# Designing a minibinder against a deoxynucleoside kinase domain

How can a small protein cover an oily surface that is bordered by positive charge? The site here, on a deoxynucleoside kinase domain-containing protein from Lactobacillaceae, is mostly helical and rich in phenylalanine and leucine, with lysines and arginines alongside. A binder must accommodate both kinds of chemistry while holding its own fold.

Target sequence: MEIIELFGVPGSGKTKATLEMYRTFEESGKKCILLRENEYEKLPVLNRKKYMYRVFKFKNLGILFKLLFDNLFYRGVEYNNGNIKGRLKILLRQIMYLEIYSDIELKNNYDVLISDQGVIQELSGYLLENEKLYSWLDFFLKKIRKMKTGVKFVYLSQPINQVKVNISKRNRKTAEMDFFDESTLNKYLTDYNHILENIYVKNSDKNDFIKLNKLLNGGVS

Starting binder, 88 residues: MSPSDFKEYIIEQAEKFAREQQKNGLSAPVAAVVAVVYVFSVNFSEEGNEDYVEEFLDDNFDLDDPDDFDGLWDFFLDILEDILELLR

Predicted structure:
């Protein structure tokens, strides 16, 4: 099974790219499943419930202890908003991604798993607040690479001006950034883009990272 | 078993285990983390508990609701806070 995890700034087109990838693989005769619901079309989606409880299995004890001790007792970790509980929840969810990506039963039933958010996207949102969380990203990437599962990290790189245009066309006002003024939005997107570019550059010599300006069907790789 | 019954069971087992670890020389915060992680791992790793755990999740969390997706993590962290308070 191939596993494809997209990452990119909000407004880079991850959701539409996921749909286009899904359609392309299905047309080629591949059996595909999504990790998350697609807002544009109802497609087969993974039942994540059974993977959520697997976070607490004995095989994950070491990661659980590391996660809790580093974040409850680790000196020098600061949040501007002080959301230690929110950080812990995000890190716990990364263990769920490890359970999904290593599941043999899932690999036997599907050819491709596609996600418009995953380990890189979720951890990069917290890196905006605390650069010391880069060690957690490196930790989870190392774990994923040891699985020998063929996970590909697809970076949707778009100019910030195009991202702003894409956001302005959205018909929803549900995310915190949808209520930012122009100056705040520009700084938010610029900082986010800088973090994601840095993650891509640090991993660009690996065969599991792919940068794309436009999707699809492997036309730009 | 009801959600409050399961929570009370987990808290009881975690407090008992944490107090045993304090007798072995662990500080209250360390004993709490060790106890809660271990008790959760035992209950979620026990062969034959999978149907019970899934029923518990279905009864207490709307896992199809994106807004309730973190409810299990909140439950775990709330129990950890409760144990830390009990050992204070």
């Amino acid at each position: 099974m191939e596993i494809i995890e997209l990452f990119g700034v909000p407004g880079s087109g991850k959701t539409k790219a996921t749909l286009e990838m899904y359609r392309t693989f299905e047309e080629s005769g591949k059996k595909c499943i999504l990790l998350r619901e697609n807002e544009y079309e109802k497609l087969p989606v993974l039942n994540r419930k059974k993977y959520m409880y697997r976070v607490f299995k004995f095989k994950n004890l070491g990661i659980l202890f590391k996660l809790l001790f580093d974040n409850l007792f680790y000196r020098g970790v600061e949040y501007n908003n002080g959301n230690i509980k929110g950080r812990l929840k995000i890190l716990l969810r990364q263990i769920m991604y490890l359970e999904i990506y290593s599941d043999i039963e899932l690999k036997n039933n599907y050819d491709v798993l596609i996600s418009d958010q995953g380990v890189i996207q979720e951890l990069s949102g917290y890196l905006l607040e605390n650069e010391k969380l880069y060690s957690w990203l490196d930790f989870f990437l190392k774990k994923i690479r040891k699985m020998k599962t063929g996970v590909k990290f697809v970076y949707l790189s778009q100019p910030i001006n195009q991202v702003k245009v894409n956001i302005s066309k959205r018909n929803r006002k549900t995310a915190e950034m949808d209520f930012f003024d122009e100056s705040t939005l520009n700084k938010y997107l610029t900082d986010y883009n800088h973090i994601l570019e840095n993650i891509y550059v640090k991993n660009s010599d690996k065969n599991d990272f792919i940068k794309l300006n436009k999707l699809l069907n492997g036309g730009v790789s | 078993m009801s959600p409050s019954d399961f929570k009370e069971y987990i808290i009881e087992q975690a407090e008992k285990f944490a107090r045993e670890q304090q007798k072995n020389g662990l500080s209250a915060p360390v004993a709490a983390v060790v106890a809660v992680v271990y008790v959760f791992s035992v209950n979620f790793s026990e062969e034959g508990n999978e149907d019970y755990v899934e029923e518990f999740l279905d009864d207490n969390f709307d896992l199809d609701d994106p807004d309730d997706f973190d409810g299990l993590w909140d439950f775990f962290l709330d129990i950890l806070e409760d144990i830390l308070e009990l050992l204070r």

Every structure and binding outcome below comes from computation, and none from experiment. Each variant is made from the best design so far and compared with it.

## Helix 2 and the target's phenylalanines

Variant 1 is V30->T + A35->G. The binder's V30 rests against the target's F69, while A35 has no lasting target contact. The pair is predicted to be helpful, and both mutations are carried forward. T30, similar to valine in shape, still meets that ring, and G35 makes no steady contact. The binder's S45 shifts its hydrogen bond from the backbone of target F58 to that of F56. These contacts neither explain the gain nor assign it to one mutation.

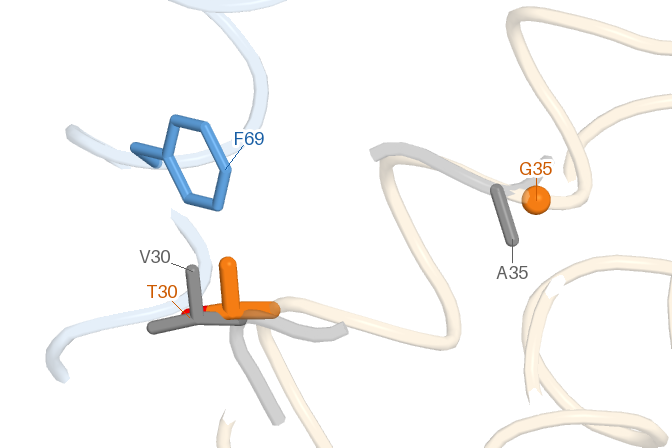
V30->T + A35->G beside target F69, with old side chains in gray, new ones in orange and target residues in blue. In every panel, a dashed line is a polar contact in that particular model; the discussion ignores those that don't recur across predictions.

Variant 2, V34->W + E81->S, replaces a valine touching target F65 and a glutamate lying against target Y79. The predicted effect is negative. W34 reaches both L61 and F65 on the target, but S81 loses hold of Y79, and binder T30 moves from target F69 to F65. The bulky indole may displace helix 2, though losing the glutamate could also matter.

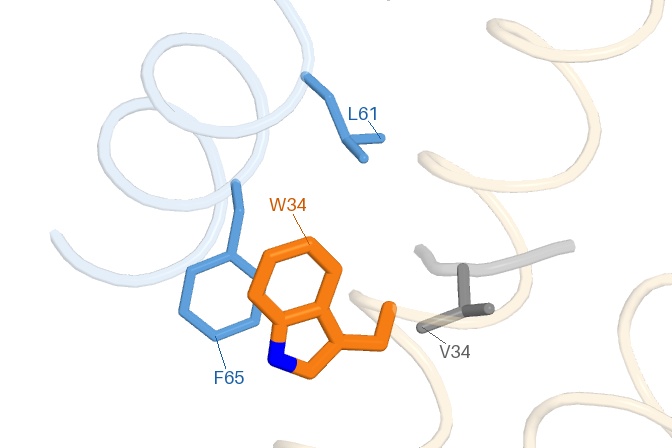
V34->W with target L61 and F65.

## Helix 4 and its neighbors

Variant 3 combines V34->M + F76->V. The binder's V34 touches target F65, and its F76 lies against target F56 and L68. The result is a large predicted loss. M34 keeps its partner, whereas V76 reaches only F56. Shrinking the ring probably leaves a hydrophobic gap, although the methionine may share responsibility.

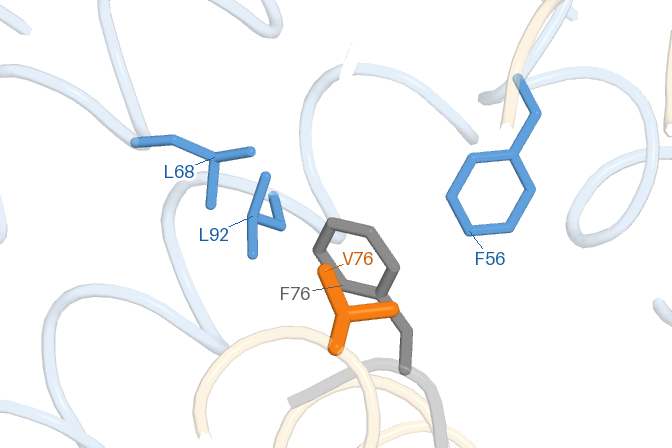
F76->V with target F56, L68 and L92.

Variant 4, F76->N + R88->Q, changes the same ring between target F56 and L68, plus a binder arginine with no stable target contact. It is expected to reduce affinity sharply. N76 only grazes target Y53, and Q88 remains unengaged. Neither variant isolates position 76, but together they suggest that it needs a large nonpolar side chain.

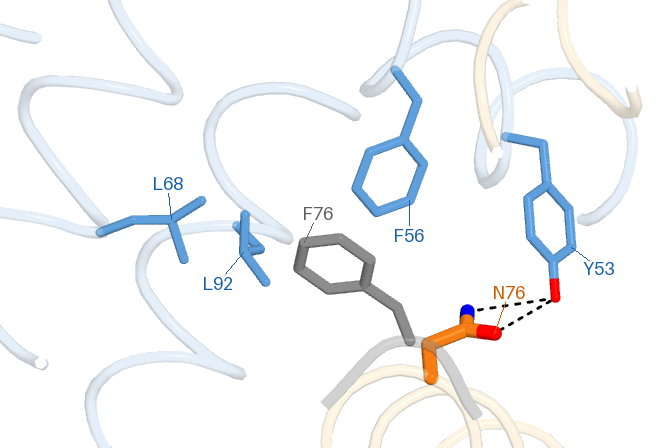
F76->N with target Y53, F56, L68 and L92.

Variant 5 is L84->E, at a binder leucine that makes no persistent contact with the target. This mutation is predicted to be very harmful, even though E84 forms a salt bridge with target R75. The leucine may support the binder's own fold, or the charge may be costly to desolvate. An added ion pair need not improve an interface.

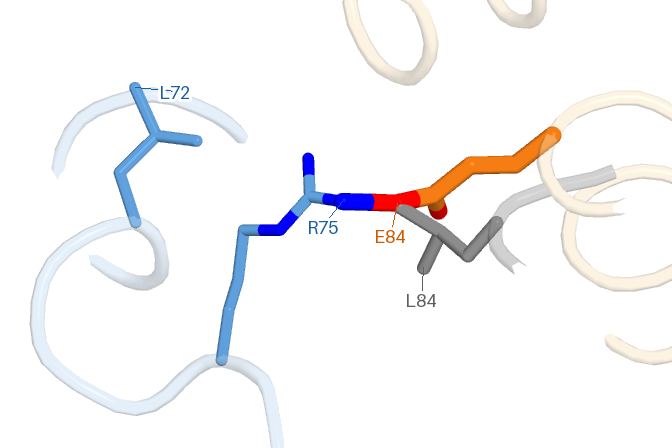
L84->E with target L72 and R75.

## Nonpolar positions on helices 2 and 3

In variant 6, V33->N + L57->A, the original valine nestles among target F65, L68 and F69, and the leucine leans on target K49. The predicted effect is strongly negative. N33 hydrogen-bonds to the F65 backbone and still touches F65 and L68, but loses target F69. A57 meets target Y53 instead of K49, and the binder's D58 also leaves K49. A hydrogen bond may be poor compensation for placing an amide in an oily patch, and the smaller alanine may add to the cost.

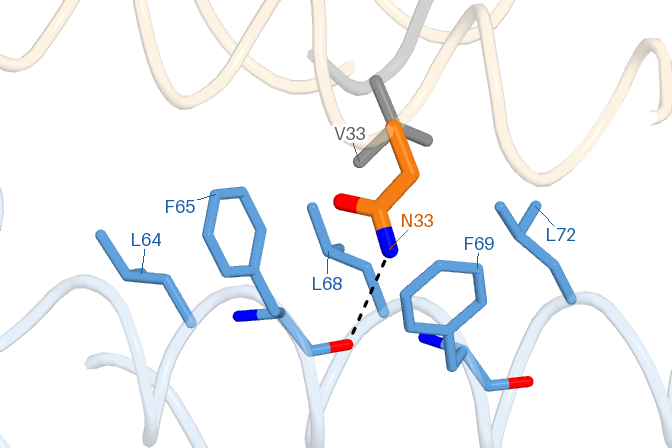
V33->N with target L64, F65, L68, F69 and L72.

Variant 7 pairs F40->W + L57->A, altering binder residues that contact target F56 and K49, respectively. A large predicted loss follows, and the binder cannot be placed reliably on the target. Tryptophan could crowd the interface, while alanine could loosen the binder's core. Both variants containing L57->A fare badly, but neither tests it alone.

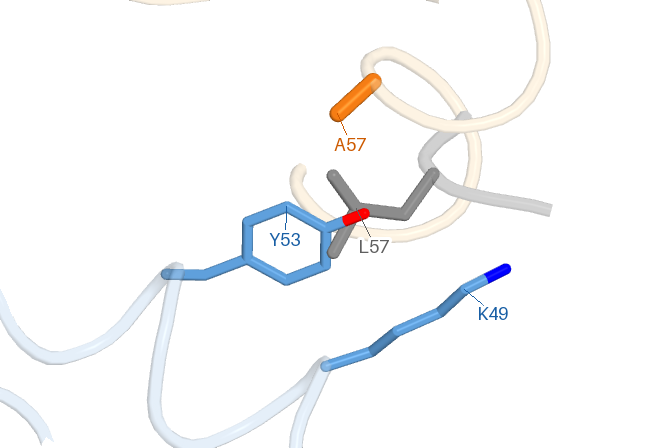
L57->A with target K49 and Y53.

## The loop before helix 4

Variant 8 is F69->I in the binder, where the ring lies along target R36 and R48. The swap is predicted to be harmless, with no clear gain, and is not kept. I69 contacts target M52 and M96 instead, apparently trading one adequate resting place for another.

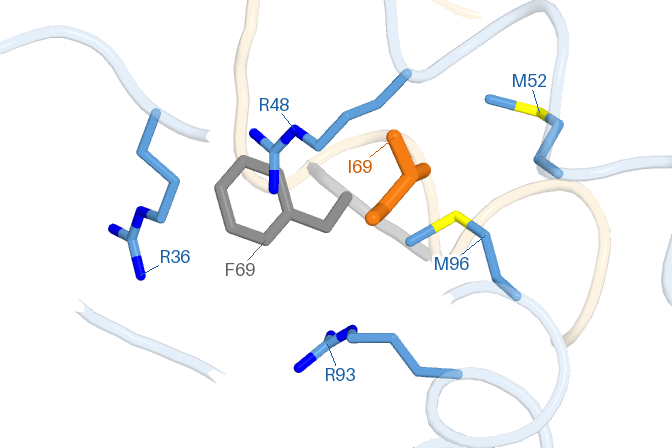
Binder F69->I with target R36, R48, M52, R93 and M96.

Variant 9, F69->V, puts a still smaller residue in place of that ring beside target R36 and R48. Predicted affinity is essentially unchanged, so phenylalanine stays. V69 merely brushes target R48, M52 and R93. Taken with isoleucine, this suggests that the position contributes little through any particular contact.

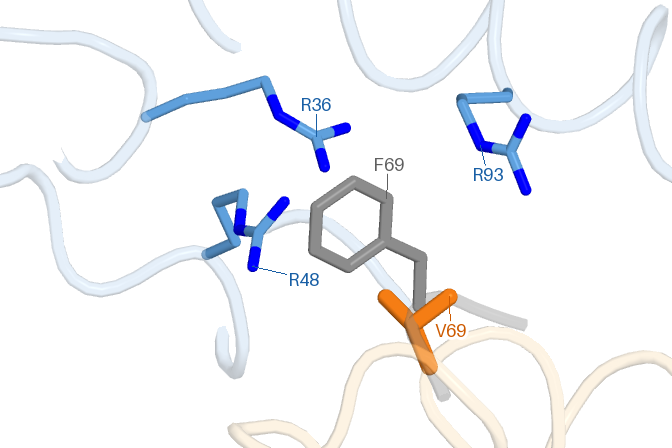
Binder F69->V with target R36, R48 and R93.

## Around the target's M52 to F58 segment

Variant 10 is W73->F. The binder's tryptophan sits among target M52, V55, F56, L92, R93 and M96. The predicted effect is neutral, and the mutation is not adopted. The new phenylalanine gives up both methionines but retains the other partners, so a single aromatic ring seems sufficient to occupy this pocket.

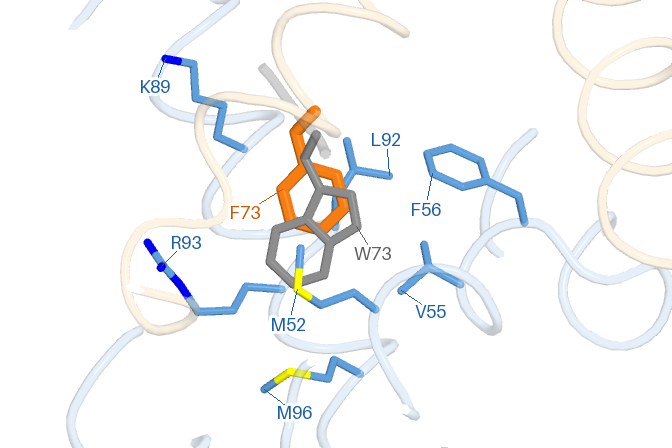
W73->F with target M52, V55, F56, K89, L92, R93 and M96.

Variant 11 is S45->K + D74->P. The binder's S45 hydrogen-bonds to the backbone of target F56 and K57, while D74 forms salt bridges with target K85 and K89. The pair is predicted to be severely harmful, and no trustworthy bound arrangement emerges. Either mutation could be responsible: lysine brings positive charge toward K57, while proline removes an acid and tends to distort helices.

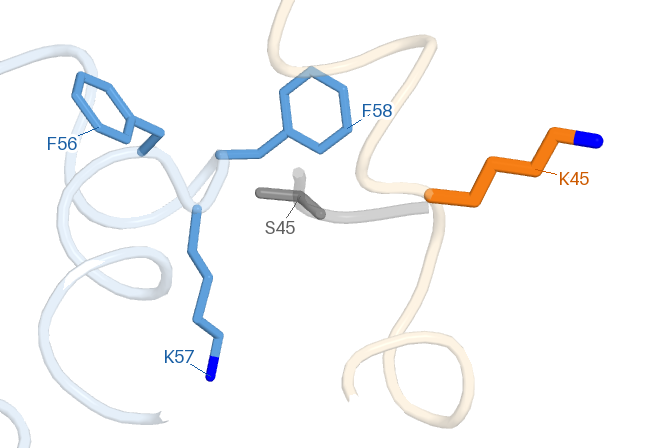
S45->K with target F56, K57 and F58, the variant laid onto the earlier design's pose.

Variant 12, D64->R, reverses the charge of a binder loop residue that has no regular target partner. It is expected to leave affinity about the same and is set aside. R64 finds no partner either, probably because it lies too far from the target for its charge to matter much.

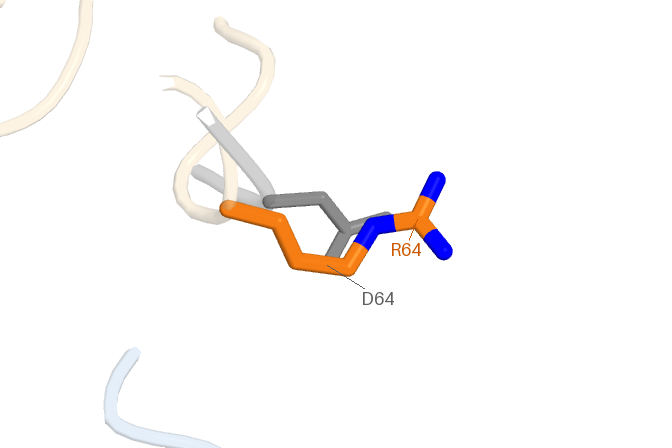
D64->R, with no target residue close enough to be drawn.

Variant 13 is V42->M + S45->L. The binder's V42 just skims target F58, and S45 bonds to the backbone of target F56 and K57. The predicted loss is large, leaving the binder's placement uncertain. Both replacements of S45 lengthen it and remove its hydroxyl, which hints that a small polar residue suits this spot, though each comes with a second mutation.

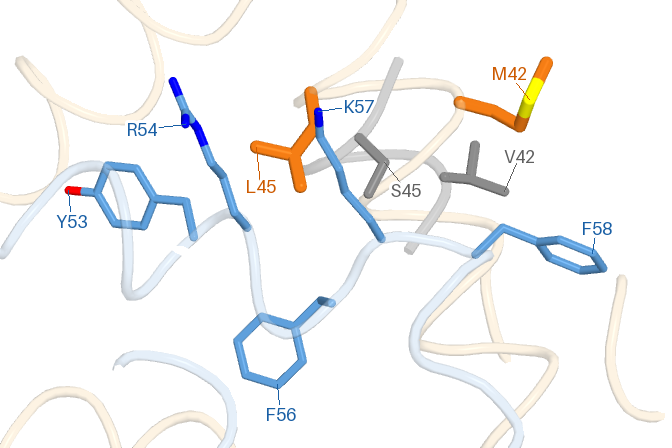
V42->M + S45->L with target Y53, R54, F56, K57 and F58.

Variant 14, W73->Y, concerns the binder tryptophan surrounded by target M52, V55, F56, L92, R93 and M96. It is expected to enhance affinity and joins the best design so far. Y73 keeps all those neighbors except M96 and adds a hydrogen bond to the M52 backbone. The binder's F69 now reaches target M96, and its F76 reaches target L92. Since phenylalanine at 73 only matches tryptophan, the tyrosine hydroxyl is the likely source of the gain.

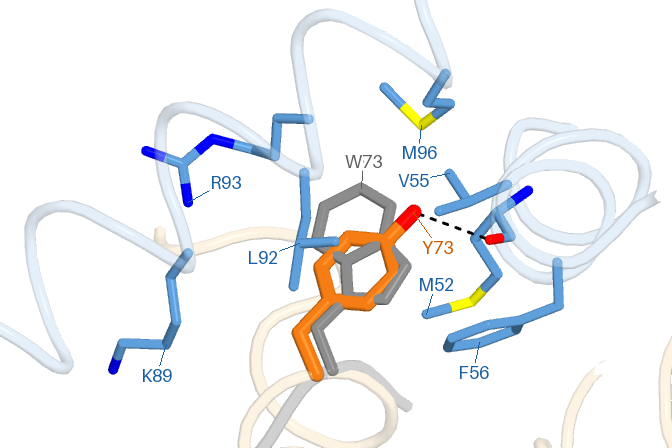
W73->Y with target M52, V55, F56, K89, L92, R93 and M96.

Variant 15 is F40->M + E54->Q. The binder's F40 contacts target F56, while E54 lies against target K49 and Y53 and hydrogen-bonds to the tyrosine. The combination is predicted to be harmful. M40 still touches F56, but Q54 loses Y53 and hardly reaches K49. Removing a negative charge near lysine may be the cost, as may losing the contact between aromatic rings.

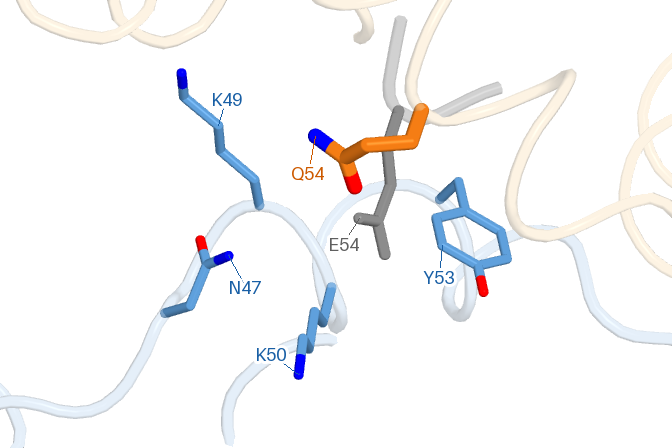
E54->Q with target N47, K49, K50 and Y53.

Variant 16 is S41->G + D62->G. The binder's S41 hydrogen-bonds to the backbone of target F56 and touches F58, whereas D62 has no consistent target contact. The outcome is a predicted loss. G41 retains only faint contact with those phenylalanines, and G62 makes no lasting one, although binder S45 gains a bond to the F58 backbone. The lost serine bond and the flexibility of glycine are both plausible causes.

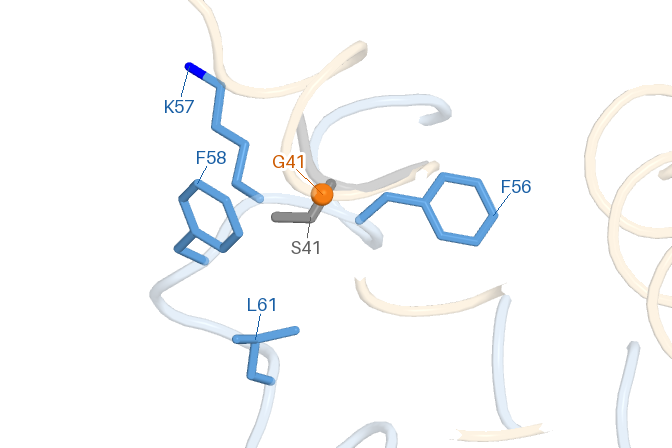
S41->G with target F56, K57, F58 and L61.

## What this target wants from a binder

The best design overall is variant 14, carrying V30->T + A35->G + W73->Y. It is predicted to bind far better than the starting design, and its interface is modelled with confidence.

Final binder: MSPSDFKEYIIEQAEKFAREQQKNGLSAPTAAVVGVVYVFSVNFSEEGNEDYVEEFLDDNFDLDDPDDFDGLYDFFLDILEDILELLR

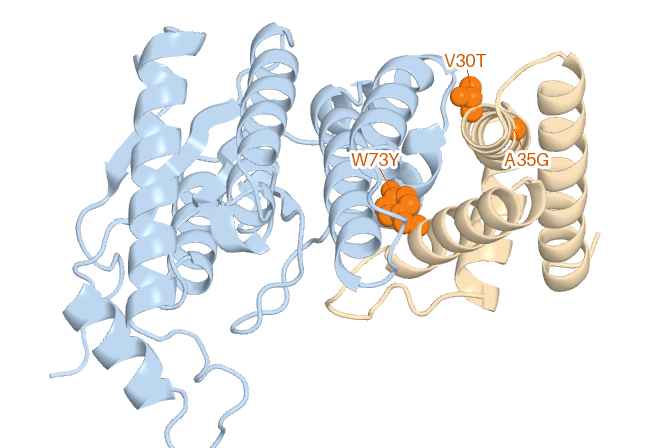
The final complex, with the target in pale blue, the binder in pale orange and side chains that differ from the start as orange spheres.

The predictions favor a well-filled nonpolar center. The binder's V33, V34 and V37 cover target F65, and its F40 and F76 meet target F56. Binder position 73 accepts each aromatic residue tried and does best with tyrosine, which also bonds to the target's backbone. Threonine at 30 and glycine at 35 are favored as a pair.

Around this center, the predictions favor keeping small serines at binder positions 41 and 45 beside the target's backbone, and leucines at 57 and 84. The acidic rim also seems worth preserving, with binder E54 and D58 near target K49, and D70, D74 and D78 facing target R93, K89 and K85. Binder positions 64 and 69 tolerate the substitutions tried.

The changes to avoid, on these predictions, are a glutamate at binder position 84 and, less certainly because they come in pairs, a smaller residue at 76, a polar one at 33, larger ones at 34 or 45, and proline within helix 4.